Nanobody replacements against an actinomycete L-rhamnose mutarotase

The nanobody covered a mixed surface on L-rhamnose mutarotase from Actinomycetes: helices bearing nonpolar and polar side chains, the strand residues beside them, and a long loop near the C-terminus. All structures and outcomes here came from computational prediction, and none was measured in a laboratory.

Target sequence: MRIALHTRVRADRVDAYEQAHREVPAELTRAIRAAGCTSWTIWRSGTELFHLLECEDYASLLAALEKLPVNMAWQARMAELLDVVHDYSDEGADAGLPVVWQL

Starting nanobody: QVQLVESGGGSVQAGGSLRLSCAASGNVLSIIALGWFRQAPGKEREGVAALLKAGRRTYYADSVKGRFTVSLDNAKNTVYLQMNSLKPEDTALYYCAAAVFIWVARSFSEKGYRYWGQGTQVTVSA

Predicted structure:
Amino acid sequence: MRIALHTRVRADRVDAYEQAHREVPAELTRAIRAAGCTSWTIWRSGTELFHLLECEDYASLLAALEKLPVNMAWQARMAELLDVVHDYSDEGADAGLPVVWQL
Amino acid sequence: QVQLVESGGGSVQAGGSLRLSCAASGNVLSIIALGWFRQAPGKEREGVAALLKAGRRTYYADSVKGRFTVSLDNAKNTVYLQMNSLKPEDTALYYCAAAVFIWVARSFSEKGYRYWGQGTQVTVSA
């Protein structure tokens, strides 16, 4: 299944965000793949971040990652870099963005 | 895997104050953000305040800015909502919620919060 996400990096943290993603812990990458995620790409435009994931089951992916110490550390690190704005569309916050059209 | 228990609700006259508490237990290290939501009778649930644990960044709905303060006691794993200058329109069932994934977390979207308390009633009489 394909999942689209939209996140935002803090304006003064763009370089830190990109640097952090050059050194994603191998243990985290292995856990993501083991949970059935075959692809995860992040694009940036300014402070806006767009994700596309390919995974077997998104709910199962989140359940597998939630309890892992390497993931909890990564979430805490990303929380220092990301903005959690209240004016985001809340569509797809727990299930990905809705598909409008697919070839 | 995270349990949230609210307390501190009750009845108060307009202009009064209340402090709500939300105690977290279980896998509390997984929590990256805590939010307060409220639902008045016949209305949709709305976000009131949120706290992102990293940097203790706080967010407030316009209707409560300057009156409500969210805070966190990390040692007790407890988030508070200090509510001052209460108005009858603040009457609602108040919920504590926790987010565990930053890429779906939103300050006031309930969809970004995975764990929820049972709610505590706040009633403000004129």

Numbering runs sequentially along each chain, without an antibody scheme. Every replacement was made in the nanobody, and each mutant was built on and compared with the current lead, initially the starting design.

1. Y59->I changed a CDR2 tyrosine that only grazed target D83 and V84. The predicted effect was neutral, and the lead stayed. Isoleucine rested on target V85, while binder A54 and R57 each lost part of their hold, so gains and losses may have cancelled.

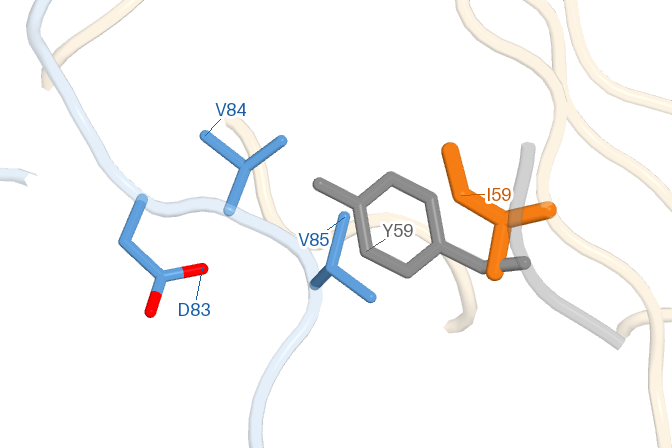
Y59->I near target D83, V84 and V85, with the old side chain gray, the new one orange and target residues blue. The close-ups each come from a single predicted structure, whose polar contacts are dashed; a bond that most other predictions lack is treated as absent in the text.

2. I102->Q/R114->Y altered CDR3. I102 had lain against target M78, A79 and L82, its backbone hydrogen-bonded to Q75, and R114 had formed a salt bridge with target E66. The calculation strongly disfavored the mutant, and no reliable pose emerged. A polar amide on a greasy patch and the loss of a charge pair were both plausible causes.

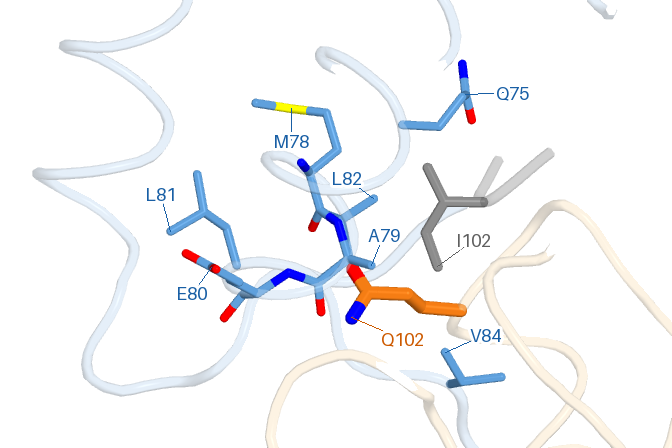
I102->Q laid onto the earlier pose, near target Q75, M78, A79 and L82.

3. W103->R replaced the CDR3 tryptophan that sat among target L5, W40, L62 and Q75 and hydrogen-bonded to Y58. This was expected to reduce affinity greatly. The binder could not be placed with confidence, probably because the largely nonpolar pocket offered little to compensate a buried charge.

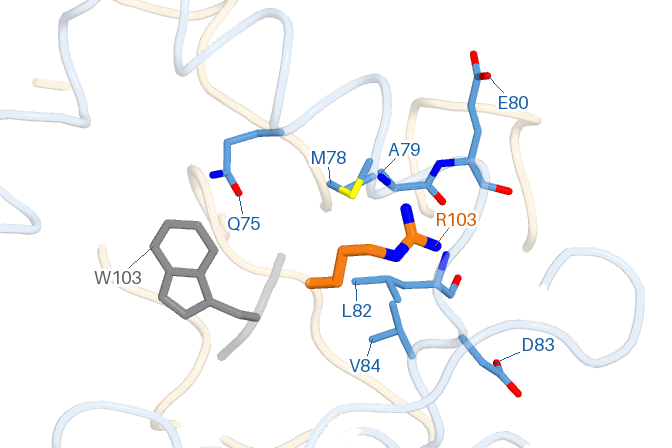
W103->R laid onto the earlier pose, with target Q75, M78 and L82.

4. S30->T/I102->N changed a CDR1 serine touching target M72 and the isoleucine on the M78, A79 and L82 patch. The mutant was far inferior by the score and had no dependable pose. A second failure with an amide at 102 suggested a need for nonpolar bulk, although neither mutant isolated that position.

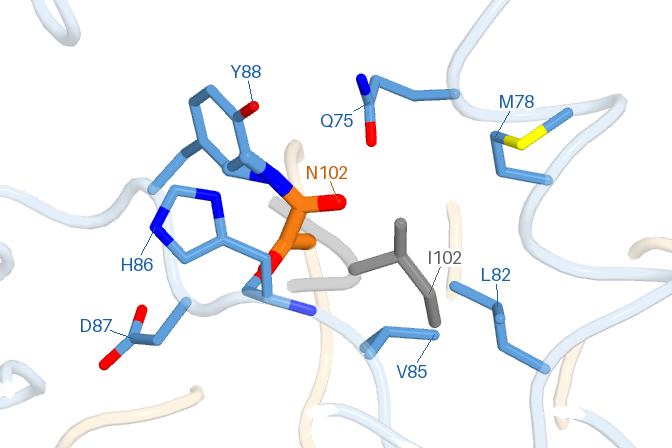
I102->N with target Q75, M78 and L82.

5. N27->F put an aromatic ring in CDR1, where asparagine had brushed target E66, K67 and M72. The predicted effect was strongly negative, leaving the binding mode uncertain. Such faint contacts did not explain the result, though the asparagine may have helped shape its loop.

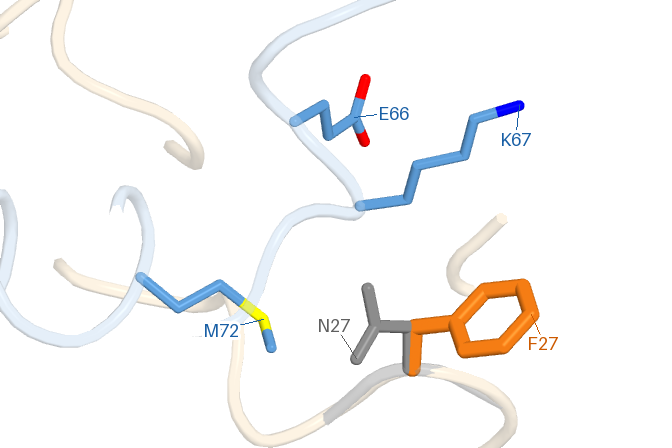
N27->F laid onto the earlier pose, near target E66, K67 and M72.

6. A54->Y/V100->P replaced a CDR2 alanine against target A79 and E80 and a CDR3 valine against target E66. The calculation heavily disfavored the pair and found no credible pose. Tyrosine may have crowded the helix, or proline may have distorted CDR3.

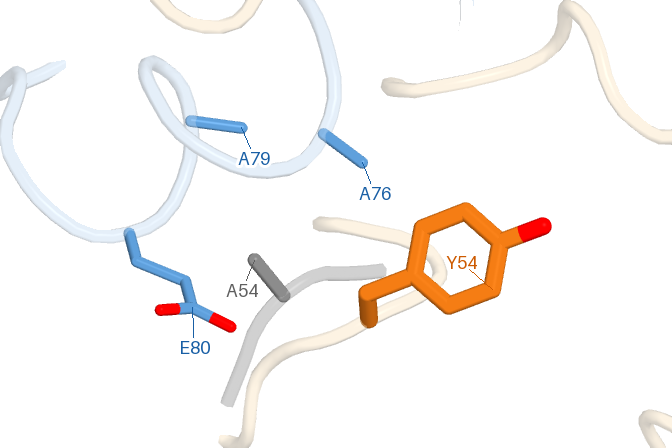
A54->Y laid onto the earlier pose, beside target A76, A79 and E80.

7. V104->E introduced an acid in CDR3 where valine had touched target A93. It was expected to enhance affinity, and the mutant became the current lead. Glutamate hydrogen-bonded to target Y58 and lay against that ring and A95. Its longer side chain apparently reached a polar partner that valine could not use.

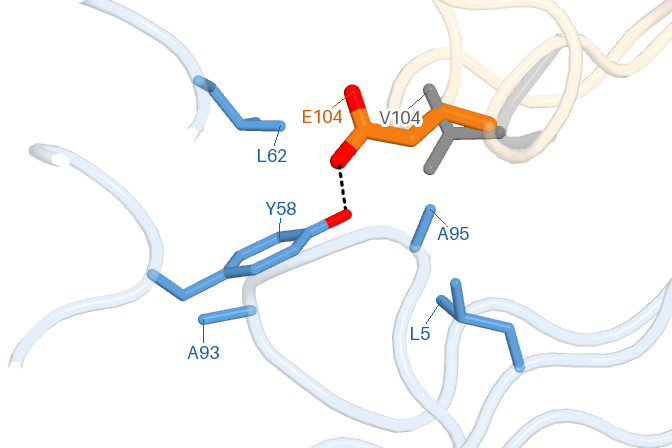
V104->E among target Y58, A93 and A95.

8. Y59->I/R106->Y changed the tyrosine now resting on target V84 and a CDR3 arginine that hydrogen-bonded to the backbone of target H6 and touched V85 and D87. By the score, this was far inferior to the lead. I59 kept the V84 contact, but Y106 met target T7, D83, V84 and the R8 backbone instead of its old partners, and binder E104 lost its bond to target Y58. Since Y59->I alone had been neutral in the starting design, the arginine replacement was the likelier cause.

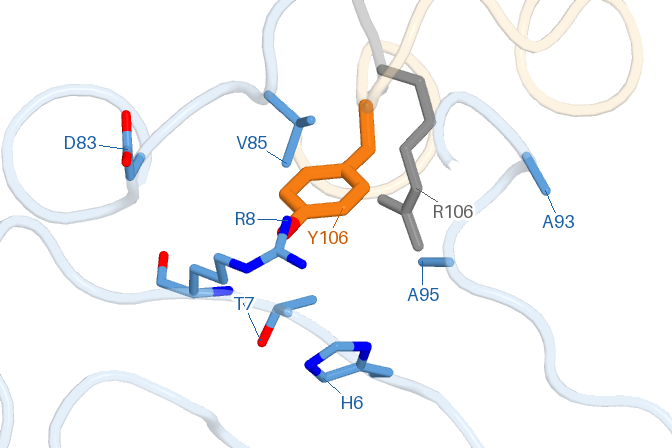
R106->Y near target H6, T7, R8, D83 and V85.

9. A54->G removed the methyl group that met target A79 and E80. The predicted effect was negative. Glycine made no lasting contact, and the bond from binder E104 to target Y58 disappeared. The methyl probably supplied a close fit, and glycine may also have loosened CDR2.

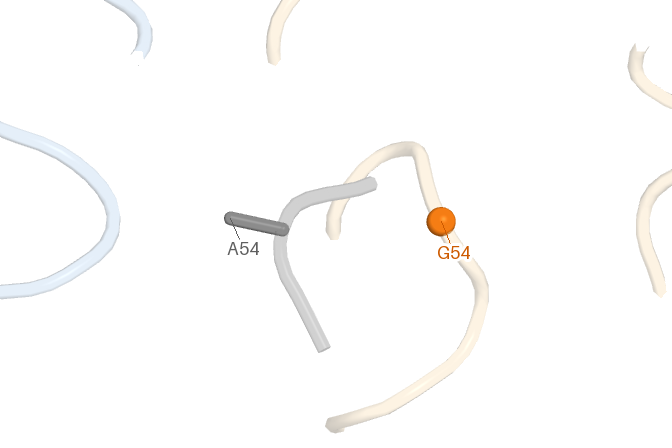
A54->G, with the old binder laid onto the new pose and no target residue close enough to draw.

10. S30->T/R106->K made conservative changes to the serine on target M72 and the arginine bonded to the target H6 backbone. The calculation strongly disfavored them. Threonine still touched M72, whereas lysine kept only target D87. Positive charge alone seemed unable to stand in for arginine's guanidinium, although S30->T had also appeared in mutant 4 and could have contributed.

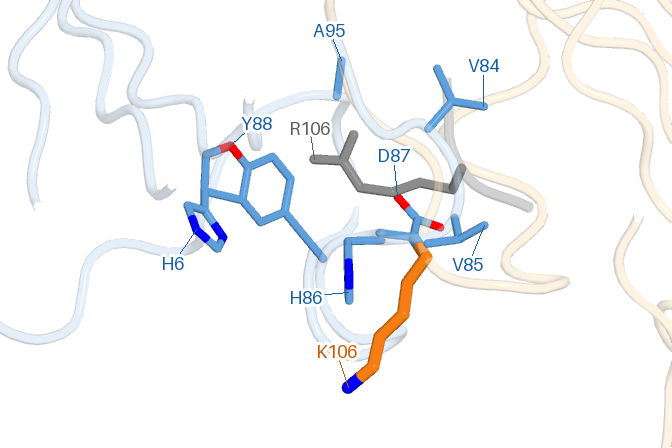
R106->K with target H6, V85 and D87.

11. R106->I/R114->Y replaced the same H6-bonded arginine along with R114, which in this lead merely skimmed target Y58 and L62. A large reduction in affinity was expected. The pose shifted: I106 touched target T7 and paired backbones with V85, while Y114 made only glancing contact. Losing the H6 bond may have let the loop slip, but the two effects could not be separated.

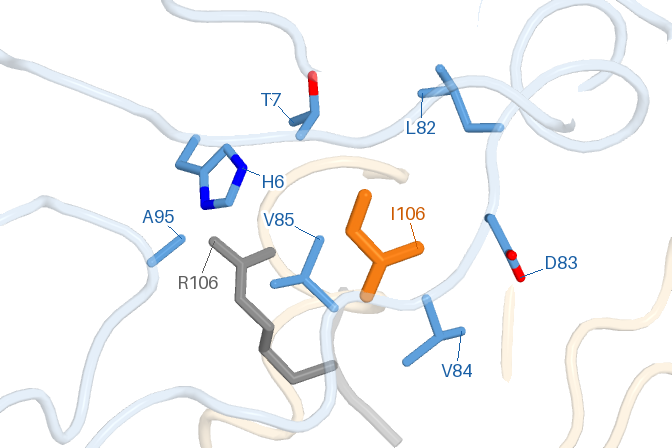
R106->I near target H6, T7 and V85.

12. R106->Q/S109->D changed that arginine and a CDR3 serine in faint contact with target D87 and D90. The predicted effect was strongly negative. Glutamine retained the H6 bond, so that bond alone was not enough. D109 bonded to the backbone of target D94 but sat near its like charge, and binder E104 lost its bond to target Y58. Repulsion, the missing guanidinium or both could have been responsible.

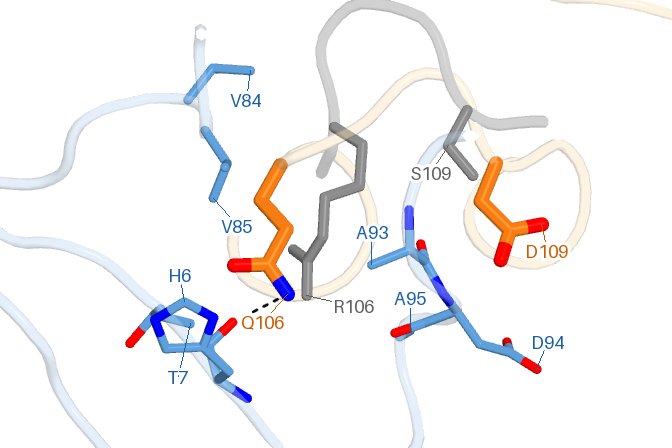
R106->Q/S109->D with target H6, T7, V85, A93 and D94.

13. V100->K/F101->Q replaced the valine on target E66 and the CDR3 phenylalanine spanning target L62, L65 and E66. The mutant proved far inferior by the score, with no trustworthy pose. Lysine might have paired with E66, but two polar side chains probably covered this leucine-rich helix face poorly.

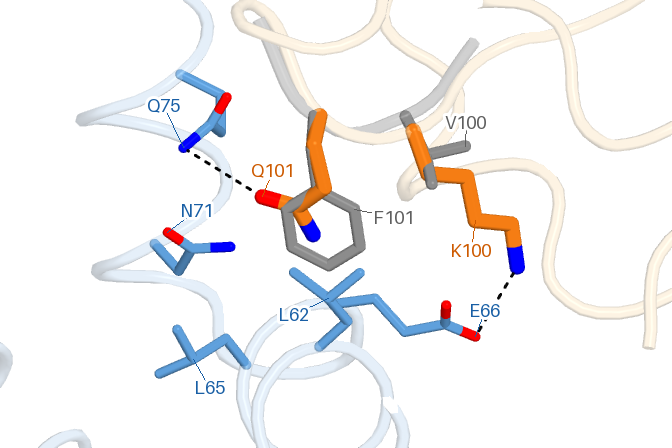
V100->K/F101->Q near target L62, L65, E66 and Q75.

14. F108->L/E110->R changed a CDR3 phenylalanine against target H86 and a glutamate with no stable target contact. The calculation favored the pair, which joined E104 in the current lead. Neither new side chain held a steady contact, yet binder V100 gained a backbone hydrogen bond to target Q75, I102 settled against Q75, and W103 reached target L65. The benefit seemed indirect, perhaps a better-seated loop, and could not be assigned to either replacement.

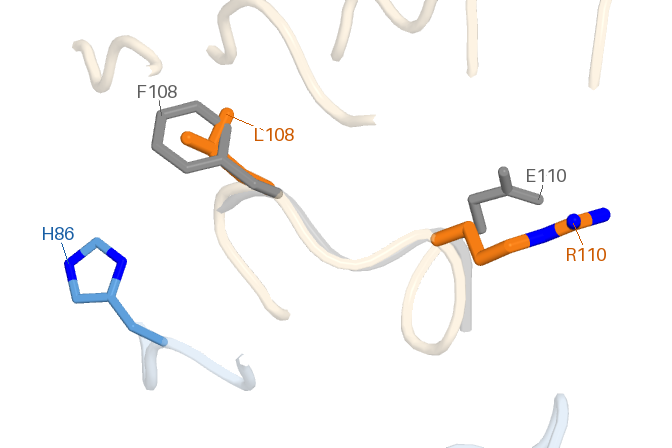
F108->L/E110->R with target H86.

15. W103->I shrank the tryptophan that now touched target L5, W40, L62, L65 and Q75 and bonded to Y58. This was expected to reduce affinity. Isoleucine contacted target L5, W40 and H51 but lost the helix contacts, including the Y58 bond. Unlike arginine earlier, it preserved a pose, suggesting that nonpolar character suited the pocket while the indole's size and NH added to the fit.

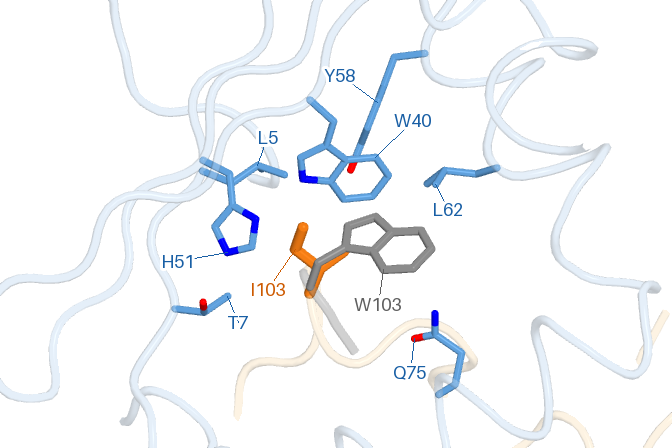
W103->I among target L5, W40, H51, Y58 and L62.

16. L29->M/S109->N replaced a CDR1 leucine just reaching target M72 and the serine now against target D87. The mutant was about level with the lead by the score and was not kept. Methionine packed against M72, and asparagine hydrogen-bonded to the backbone of target Y88 and S89. These peripheral contacts may have been worth little more than those they replaced.

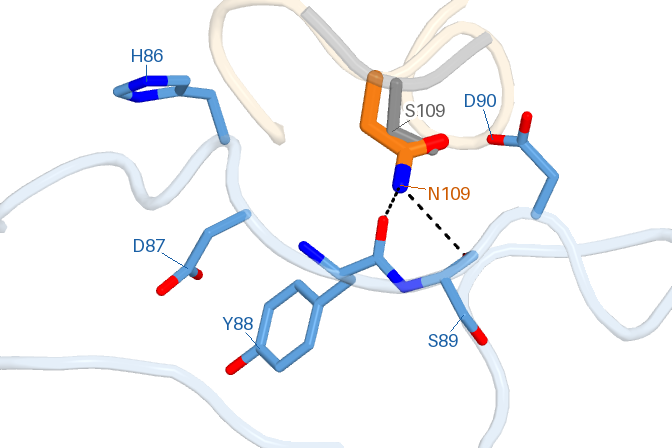
S109->N beside target D87, Y88 and S89.

17. L52->V/F101->I shortened a CDR2 leucine on target V84 and the phenylalanine on target L62 and E66. The calculation disfavored this mutant. V52 still touched V84, but I101 kept only L62, and binder V100 lost its bond to target Q75. The ring probably spanned the helix better, although the valine's share was unknown.

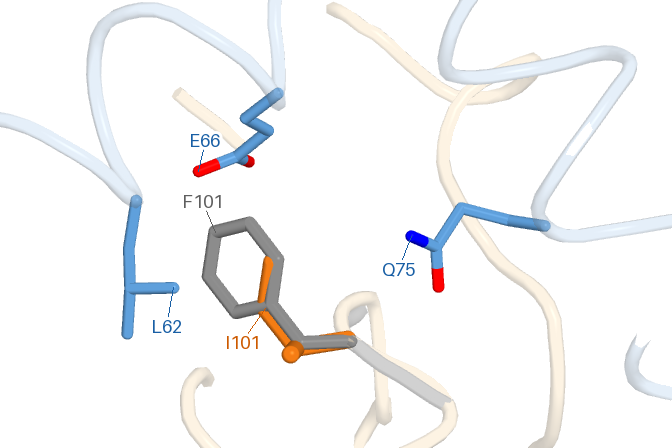
F101->I near target L62, E66 and Q75.

18. A33->L/R56->E changed a CDR1 alanine and a CDR2 arginine, neither in steady contact with the target. The predicted effect was positive, and both were carried forward. The new residues also stayed off the target, but binder L52 gained target A79, and binder S107 formed hydrogen bonds to the target V84 backbone. Altered packing or charge within the nanobody may have repositioned the loops, though the contacts did not establish a cause.

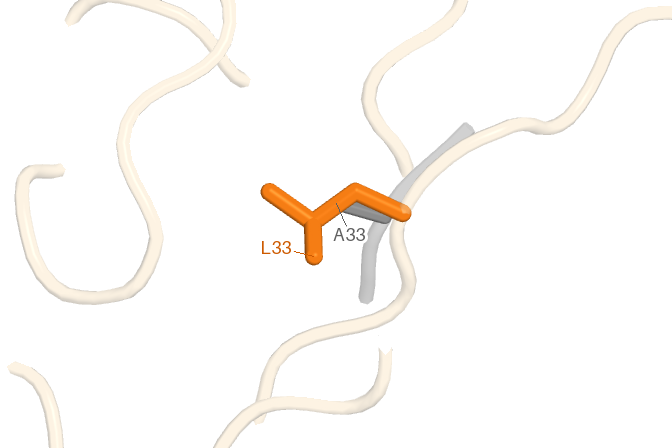
A33->L, with no target residue close enough to draw.

Mutant 18 was the best design overall, carrying A33->L/R56->E/V104->E/F108->L/E110->R. It was far superior to the start by the score, and its interface was predicted with confidence.

Final nanobody: QVQLVESGGGSVQAGGSLRLSCAASGNVLSIILLGWFRQAPGKEREGVAALLKAGERTYYADSVKGRFTVSLDNAKNTVYLQMNSLKPEDTALYYCAAAVFIWEARSLSRKGYRYWGQGTQVTVSA

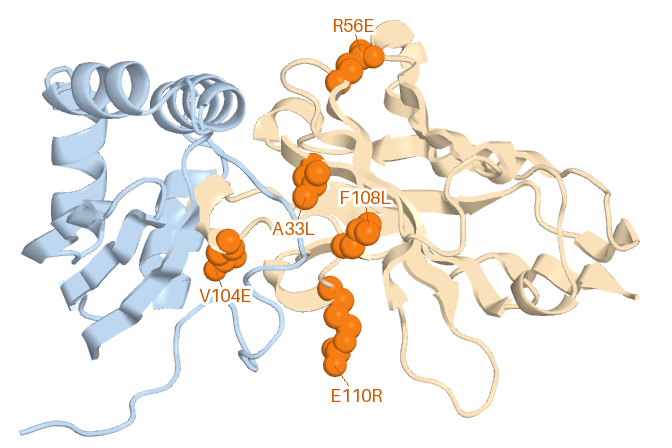
The final complex, with the target pale blue, the binder pale orange and side chains differing from the start as orange spheres.

The predictions favored a nonpolar CDR3 core flanked by hydrogen bonds. Tryptophan at binder 103 suited the pocket of target L5, W40, L62 and L65, and glutamate at 104 joined it in bonding to target Y58. A small side chain at binder 54 suited target A79 and E80, with alanine preferred to glycine. Paired replacements, a weaker kind of evidence, supported phenylalanine at 101 over target L62 and E66, isoleucine at 102 on target M78, A79 and L82, and arginine at 106 beside the target H6 backbone. Favored designs also gained backbone bonds at target Q75 and V84 after changes at positions with little direct contact. The calculations argued against polar or smaller residues at binder 101 to 103, any tested substitute for R106, phenylalanine at 27 and, less certainly, an acid facing target D94.